Engineer: The target is a fluoroacetyl-CoA-specific thioesterase-like domain-containing protein from Carnobacteriaceae, possibly just one domain of it.

Target sequence: MFNTYEKIFTVKESETAEAVGSGSVPVLSTPHMIAYMENTAMDLISEELNETDTSVGVLINVNHLAPTAVNKVVSVEAKQTDKSGKEYTYEIKAYVDEKLIGKATHKRMIVDKEEFMKK

Starting nanobody sequence: ELQLVESGGGLVQAGGSLTVSCAASGSTFSIYLYGWSRQAPGKERELVAEITVRGSIDYADTVKGRFTISRDNAKNTLYLQMNSLKPEDTAMYYCAARLPTQRLDKPELYWGQGTQVTVSG

Predicted complex (target, then binder):
Amino acid sequence: MFNTYEKIFTVKESETAEAVGSGSVPVLSTPHMIAYMENTAMDLISEELNETDTSVGVLINVNHLAPTAVNKVVSVEAKQTDKSGKEYTYEIKAYVDEKLIGKATHKRMIVDKEEFMKK
Amino acid sequence: ELQLVESGGGLVQAGGSLTVSCAASGSTFSIYLYGWSRQAPGKERELVAEITVRGSIDYADTVKGRFTISRDNAKNTLYLQMNSLKPEDTAMYYCAARLPTQRLDKPELYWGQGTQVTVSG
Repeated sequence: MFNTYEKIFTVKESETAEAVGSGSVPVLSTPHMIAYMENTAMDLISEELNETDTSVGVLINVNHLAPTAVNKVVSVEAKQTDKSGKEYTYEIKAYVDEKLIGKATHKRMIVDKEEFMKK
Repeated sequence: ELQLVESGGGLVQAGGSLTVSCAASGSTFSIYLYGWSRQAPGKERELVAEITVRGSIDYADTVKGRFTISRDNAKNTLYLQMNSLKPEDTAMYYCAARLPTQRLDKPELYWGQGTQVTVSG
């Protein structure tokens, strides 16, 4: 299948640092930029899952490199760079037009959905 | 709905070159990620090359330096230029597309019907 996936996100007022309490400025919060990144990787790994499995994020190391205003369109590109057993490693980049606004290394683990929820 | 039609396959001698094409219709060409995959008889389908909406390109190790993916948004066409062909490159070549989605929207994957490339030694 594909090793790379790309998603787009239009920044909502509810996703600003001010709105979520992670800062005082009405620009895209770091937590929501991270959510865009994880969502993109989650959709990429979905091609590896059977019906009883899901994936869970187990690590994200992120740099938030530039502020982004409400209503800007963020393009997120996730690329699978490694697979070891059930652990998948991604390099993720977020852009507004040609400007890199963030980058991350992210790891996801494939788990049995029912067994995970018992914990 | 996006439709993908491959063409340009055929018989070529080892060491030769061939370009396969994928014509897209029924949706806006430029908003999709595209890729080429191939399947040899009795083997699993494998990714050959991909190109994102932004233009980022990735290749399978087995074709790096020999194959080139490109897209022409004005012609709604994806290309795979294959040079230095080997008998191991013999396969059905498939065009694929994936729409970037927002948030929890379900991703959609589209396939063409394939074009046969046969490399004789």

Where is the site?

Analyst: It centers on the target's N-terminal loop and strand, from Met1 to Thr10, flanked by acidic residues such as Asp43, Glu47, Glu77 and Glu98. Numbering is sequential along each chain, with no antibody scheme. Every structure and binding outcome here is computed rather than measured.

Engineer: Each mutant builds on the working design, the best so far. Would you keep or drop V53R, in the binder's CDR2?

Analyst: Keep it; predicted binding improves greatly. Val53 touches target Glu6 and hydrogen-bonds to it through the backbone. Arginine still lies against Glu6 and forms a salt bridge with it, as does neighboring binder Arg54. Charge pairing probably outweighs the hydrogen bonds lost to target Glu77.

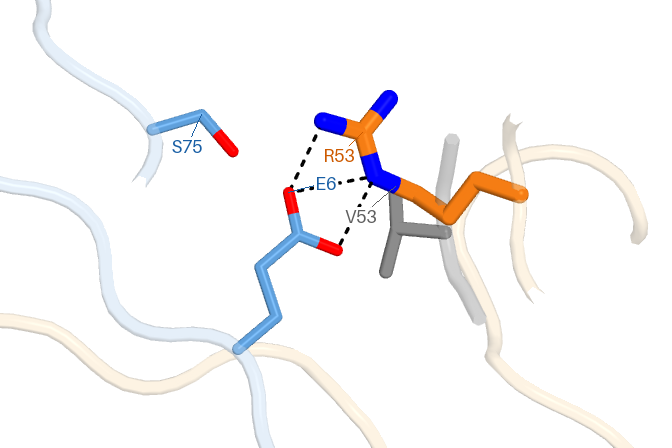
V53R beside target Glu6 and Ser75, with the old side chain gray, the new one orange and target residues blue. The close-ups each come from a single predicted structure, whose polar contacts are dashed; the description keeps to bonds found in a majority of the models.

Engineer: With R54Q next door, is binding tightened or loosened?

Analyst: Loosened, by the look of the prediction, so Arg54 stays. It forms salt bridges with target Glu6, Glu77 and Glu98 and a hydrogen bond with Ser75. Neutral glutamine retains only the contact with target Tyr95, suggesting that this acidic patch needs a positive partner.

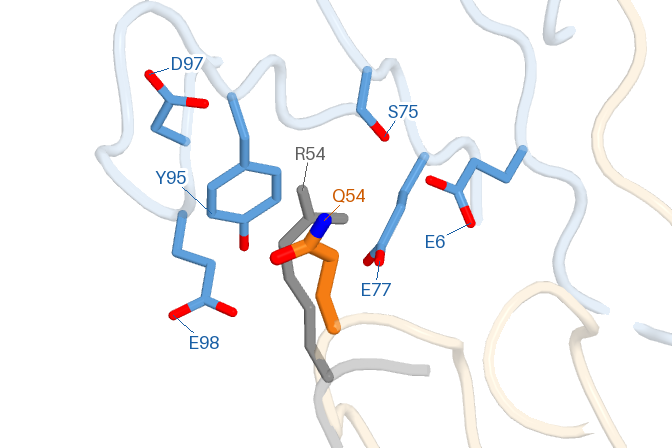
R54Q with target Glu6, Ser75, Glu77, Tyr95, Asp97 and Glu98.

Engineer: If E50N goes into CDR2, is the complex more or less stable?

Analyst: Less stable, as modelled. Binder Glu50 hydrogen-bonds to the backbone of target Asn3 and Thr4, and to the Thr4 side chain. Asparagine touches target Phe2 and Thr4 without making those bonds, perhaps because it is too short.

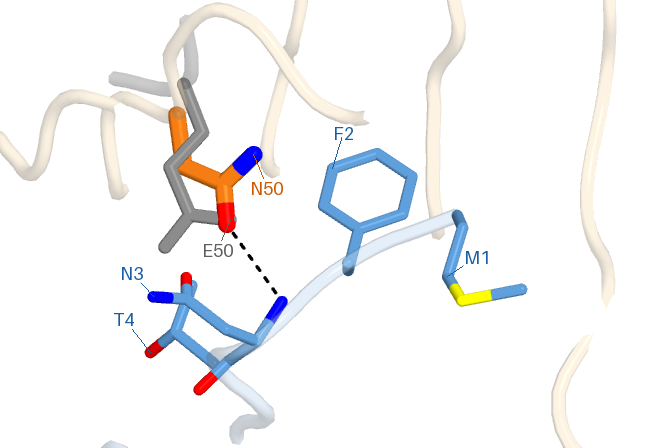
E50N with target Met1, Phe2, Asn3 and Thr4.

Engineer: Would you keep or drop G35S, in CDR1?

Analyst: Either way; predicted binding barely shifts, so the working design retains Gly35. Glycine only grazes target Phe2, whereas serine rests against it and hydrogen-bonds to the Met1 backbone. Losses elsewhere, including the salt bridge from binder Arg54 to target Glu6, may cancel that gain.

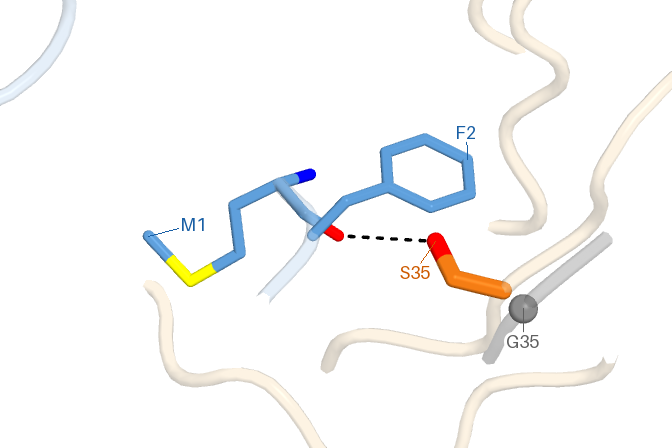
G35S beside target Met1 and Phe2.

Engineer: Does G35A tighten or loosen binding?

Analyst: Seemingly neither, in the prediction, and Gly35 stays. Alanine's methyl group meets target Phe2, while binder Leu47 loses its hold on that residue. Position 35 appears to tolerate a small side chain without profiting from it.

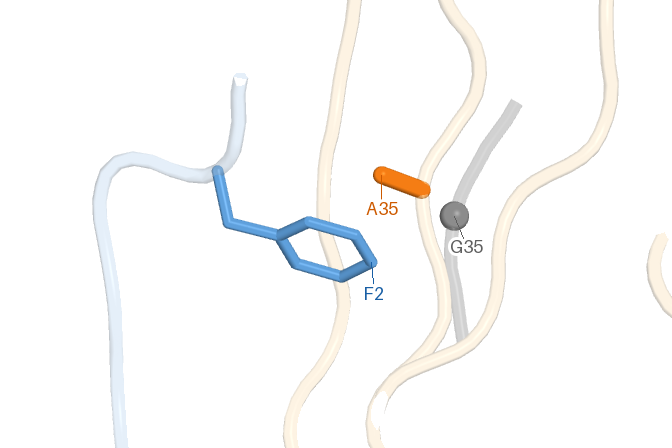
G35A beside target Phe2.

Engineer: Is the complex more or less stable with R53N?

Analyst: It is predicted to be less stable, so Arg53 remains. Asparagine replaces the salt bridge to target Glu6 with a hydrogen bond, and binder Arg54 loses its bridge to target Glu77. Both valine and asparagine trail arginine, which points to the value of a long, positive side chain.

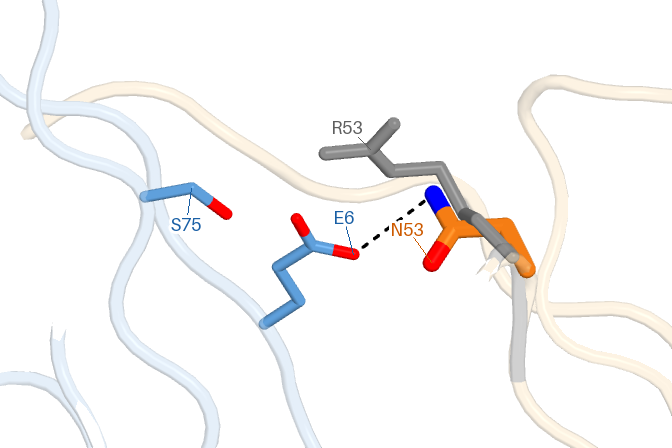
R53N beside target Glu6 and Ser75.

Engineer: Would you keep or drop L109D, in CDR3?

Analyst: Keep it; computed binding improves, and it joins the working design. Leucine touches target Met1 and Phe2, while aspartate retains only Phe2 and sits near the like-charged Glu47. Binder Ser56 gains a hydrogen bond to target Lys79, but other bonds disappear, so the contacts don't readily explain the improvement.

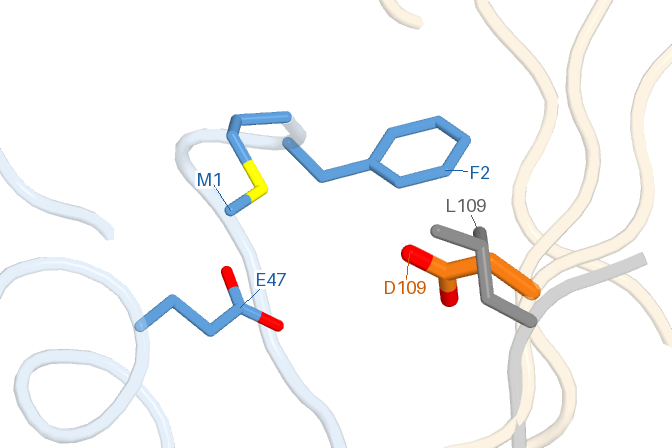
L109D with target Met1, Phe2 and Glu47.

Engineer: With L33Y in CDR1, is binding tightened or loosened?

Analyst: Loosened, going by the prediction, so Leu33 stays. Leucine nestles against target Phe2 and Thr4. Tyrosine reaches out to hydrogen-bond with target Glu6 and Glu77 but gives up Phe2, and binder Arg98 comes away from target Tyr5. The new polar bonds apparently don't repay the lost packing.

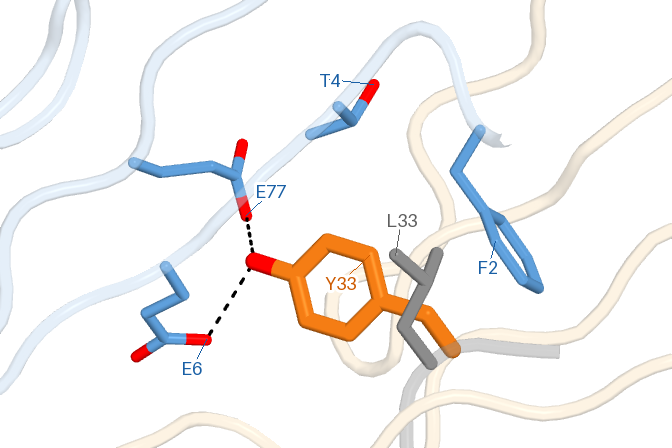
L33Y with target Phe2, Thr4, Glu6 and Glu77.

Engineer: Would E50T make the complex more or less stable?

Analyst: Less stable, as computed. Threonine touches target Phe2 but lacks glutamate's hydrogen bonds to Asn3 and Thr4. As with asparagine, a short polar side chain seems unable to substitute.

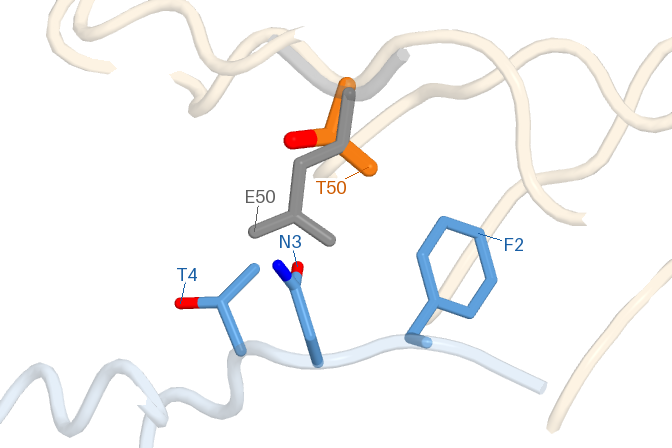
E50T with target Phe2, Asn3 and Thr4.

Engineer: Would you keep or drop the CDR3 swap R98W?

Analyst: Drop it; predicted binding suffers badly. Binder Arg98 lies against target Phe2 and Tyr5, hydrogen-bonds to the Thr4 backbone and pairs with Glu47. The mutant cannot be placed reliably on the target, so its contacts are unknown. A rigid, neutral ring presumably cannot replace that mix of reach and charge.

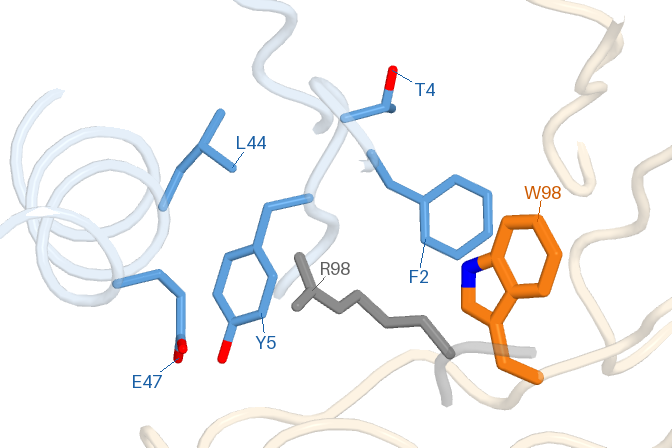
R98W with target Phe2, Thr4, Tyr5, Leu44 and Glu47.

Engineer: Does E50H tighten or loosen binding?

Analyst: It loosens predicted binding sharply, and Glu50 stays. Histidine contacts target Phe2 and Thr4 and hydrogen-bonds to Asn3, but glutamate's bonds to the target backbone vanish, as with asparagine and threonine. Binder Leu47 also parts from target Phe2. The ring's bulk may add to the cost.

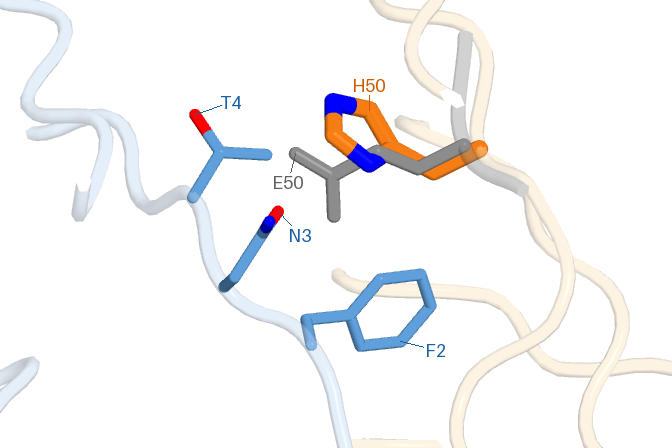
E50H with target Phe2, Asn3 and Thr4.

Engineer: If Y34M goes into CDR1, is the complex more or less stable?

Analyst: More stable, as modelled, so Met34 enters the working design. Both residues merely brush target Phe2, and binder Ser56 loses its bond to target Lys79. The contacts don't account for the gain, which might arise within the nanobody itself.

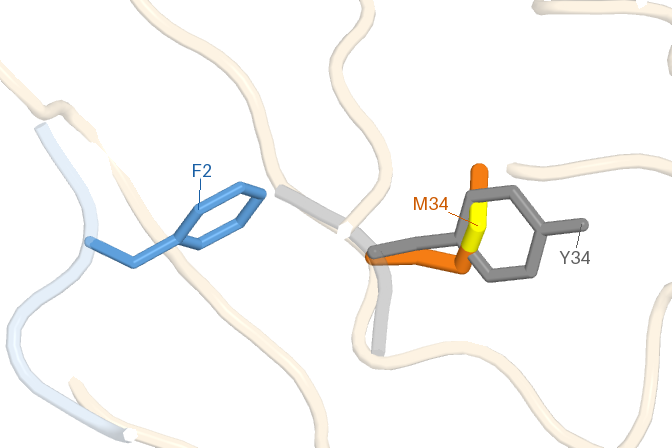
Y34M beside target Phe2.

Engineer: Would you keep or drop T101G, in CDR3?

Analyst: Keep it; binding is expected to improve. Threonine's hydrogen bond to target Tyr5 goes, but glycine preserves the backbone pairing with target Glu6 and Ile8. The backbones of binder Gln102 and Lys106 gain bonds to target Lys7 and Tyr5, respectively. Removing the side chain may let the loop settle along the strand.

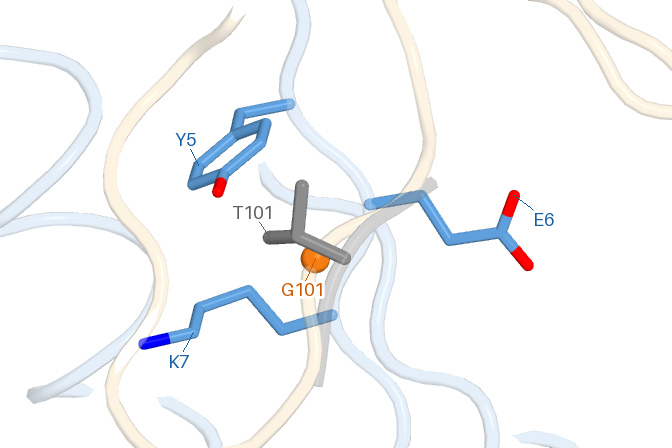
T101G with target Tyr5, Glu6 and Lys7.

Engineer: With L104R in the same loop, is binding tightened or loosened?

Analyst: Greatly loosened, by the look of the model, so Leu104 stays. Leucine hardly meets target Lys7. Arginine reaches target Asp43, but the nanobody shifts, and binder Arg103 loses its backbone bond to target Lys7 and its contact with Phe9. Leucine may help shape the loop despite making so little contact.

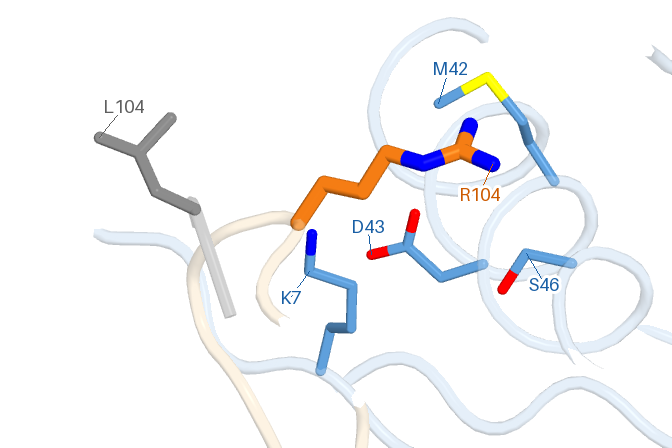
L104R with target Lys7, Met42, Asp43 and Ser46.

Engineer: Would R103H leave the complex more or less stable?

Analyst: Less stable, the prediction says, so Arg103 remains. It stretches along target Phe9 and Lys12, hydrogen-bonds to the Thr10 backbone and forms a salt bridge with Glu15. Histidine retains only the bond from its own backbone to target Lys7. Arginine's contacts seem worth any repulsion from Lys12.

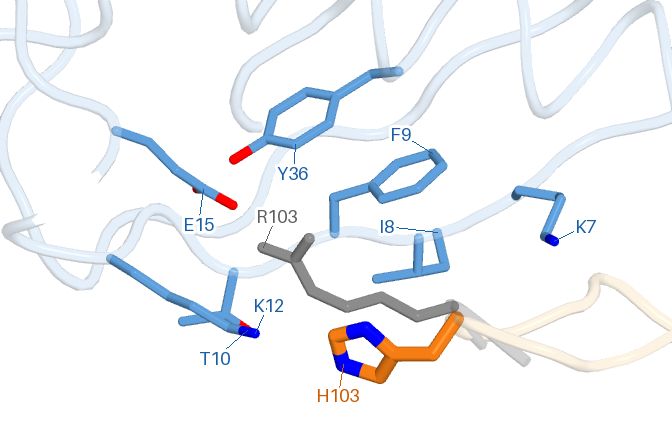
R103H with target Lys7, Phe9, Thr10, Lys12 and Glu15.

Engineer: Would you keep or drop L33I?

Analyst: Drop it; computed binding suffers greatly. Isoleucine retains leucine's contacts with target Phe2 and Thr4 and adds Tyr5. However, binder Lys106 loses its salt bridge to target Asp43, and binder Pro107 leaves target Glu47. Branching nearer the backbone may disturb CDR3, though the local contacts don't explain so large a loss.

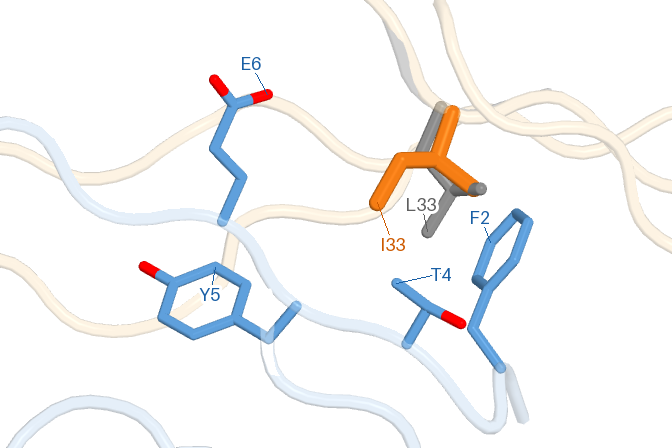
L33I with target Phe2, Thr4, Tyr5 and Glu6.

Engineer: Does G101S tighten or loosen binding?

Analyst: It loosens modelled binding, so Gly101 stays. Serine preserves the backbone pairing and, like threonine, hydrogen-bonds to target Tyr5. Yet the backbones of binder Gln102 and Asp105 lose their bonds to target Lys7. Even a small side chain here seems to hinder the loop's fit.

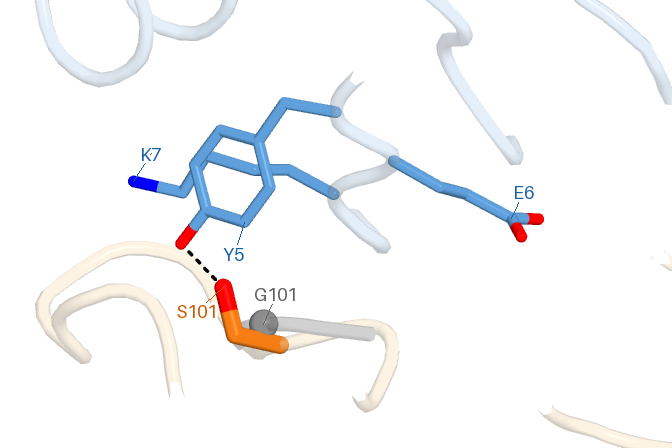
G101S with target Tyr5, Glu6 and Lys7.

Engineer: Which design comes out best overall?

Analyst: The one carrying Y34M, V53R, T101G and L109D. It is predicted to bind far better than the start, with a confidently modelled interface.

Final sequence: ELQLVESGGGLVQAGGSLTVSCAASGSTFSIYLMGWSRQAPGKERELVAEITRRGSIDYADTVKGRFTISRDNAKNTLYLQMNSLKPEDTAMYYCAARLPGQRLDKPEDYWGQGTQVTVSG

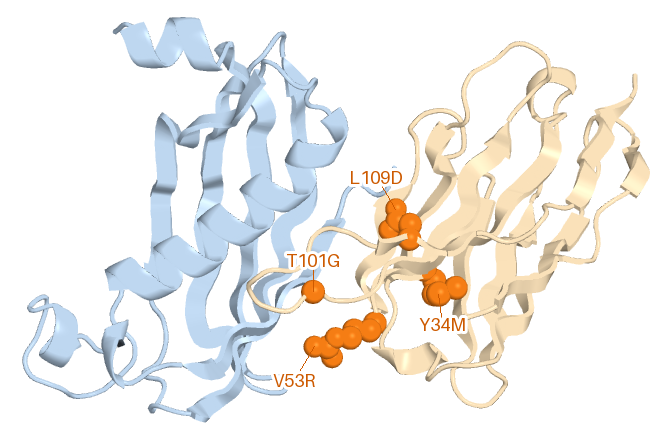
The final complex, with the target pale blue, the binder pale orange and side chains that differ from the start as orange spheres.

Engineer: What does this target want from a binder?

Analyst: The predictions favor arginines facing its glutamates: binder Arg53 at target Glu6, Arg54 at Glu77 and Glu98, Arg98 at Glu47, and Arg103 at Glu15. They also favor binder Glu50 for hydrogen bonds to target Asn3 and Thr4, binder Leu33 against target Phe2, and glycine at 101, where CDR3 pairs with the target's strand. Binder Met34 and Asp109 help for unclear reasons, while position 35 accepts glycine, alanine or serine.

On the binder, they argue against replacing those arginines with neutral residues, shortening Glu50 or swapping it for histidine, and putting tyrosine or isoleucine at 33, serine or threonine at 101, or arginine at 104. An added contact is best judged alongside what the rest of the interface gives up.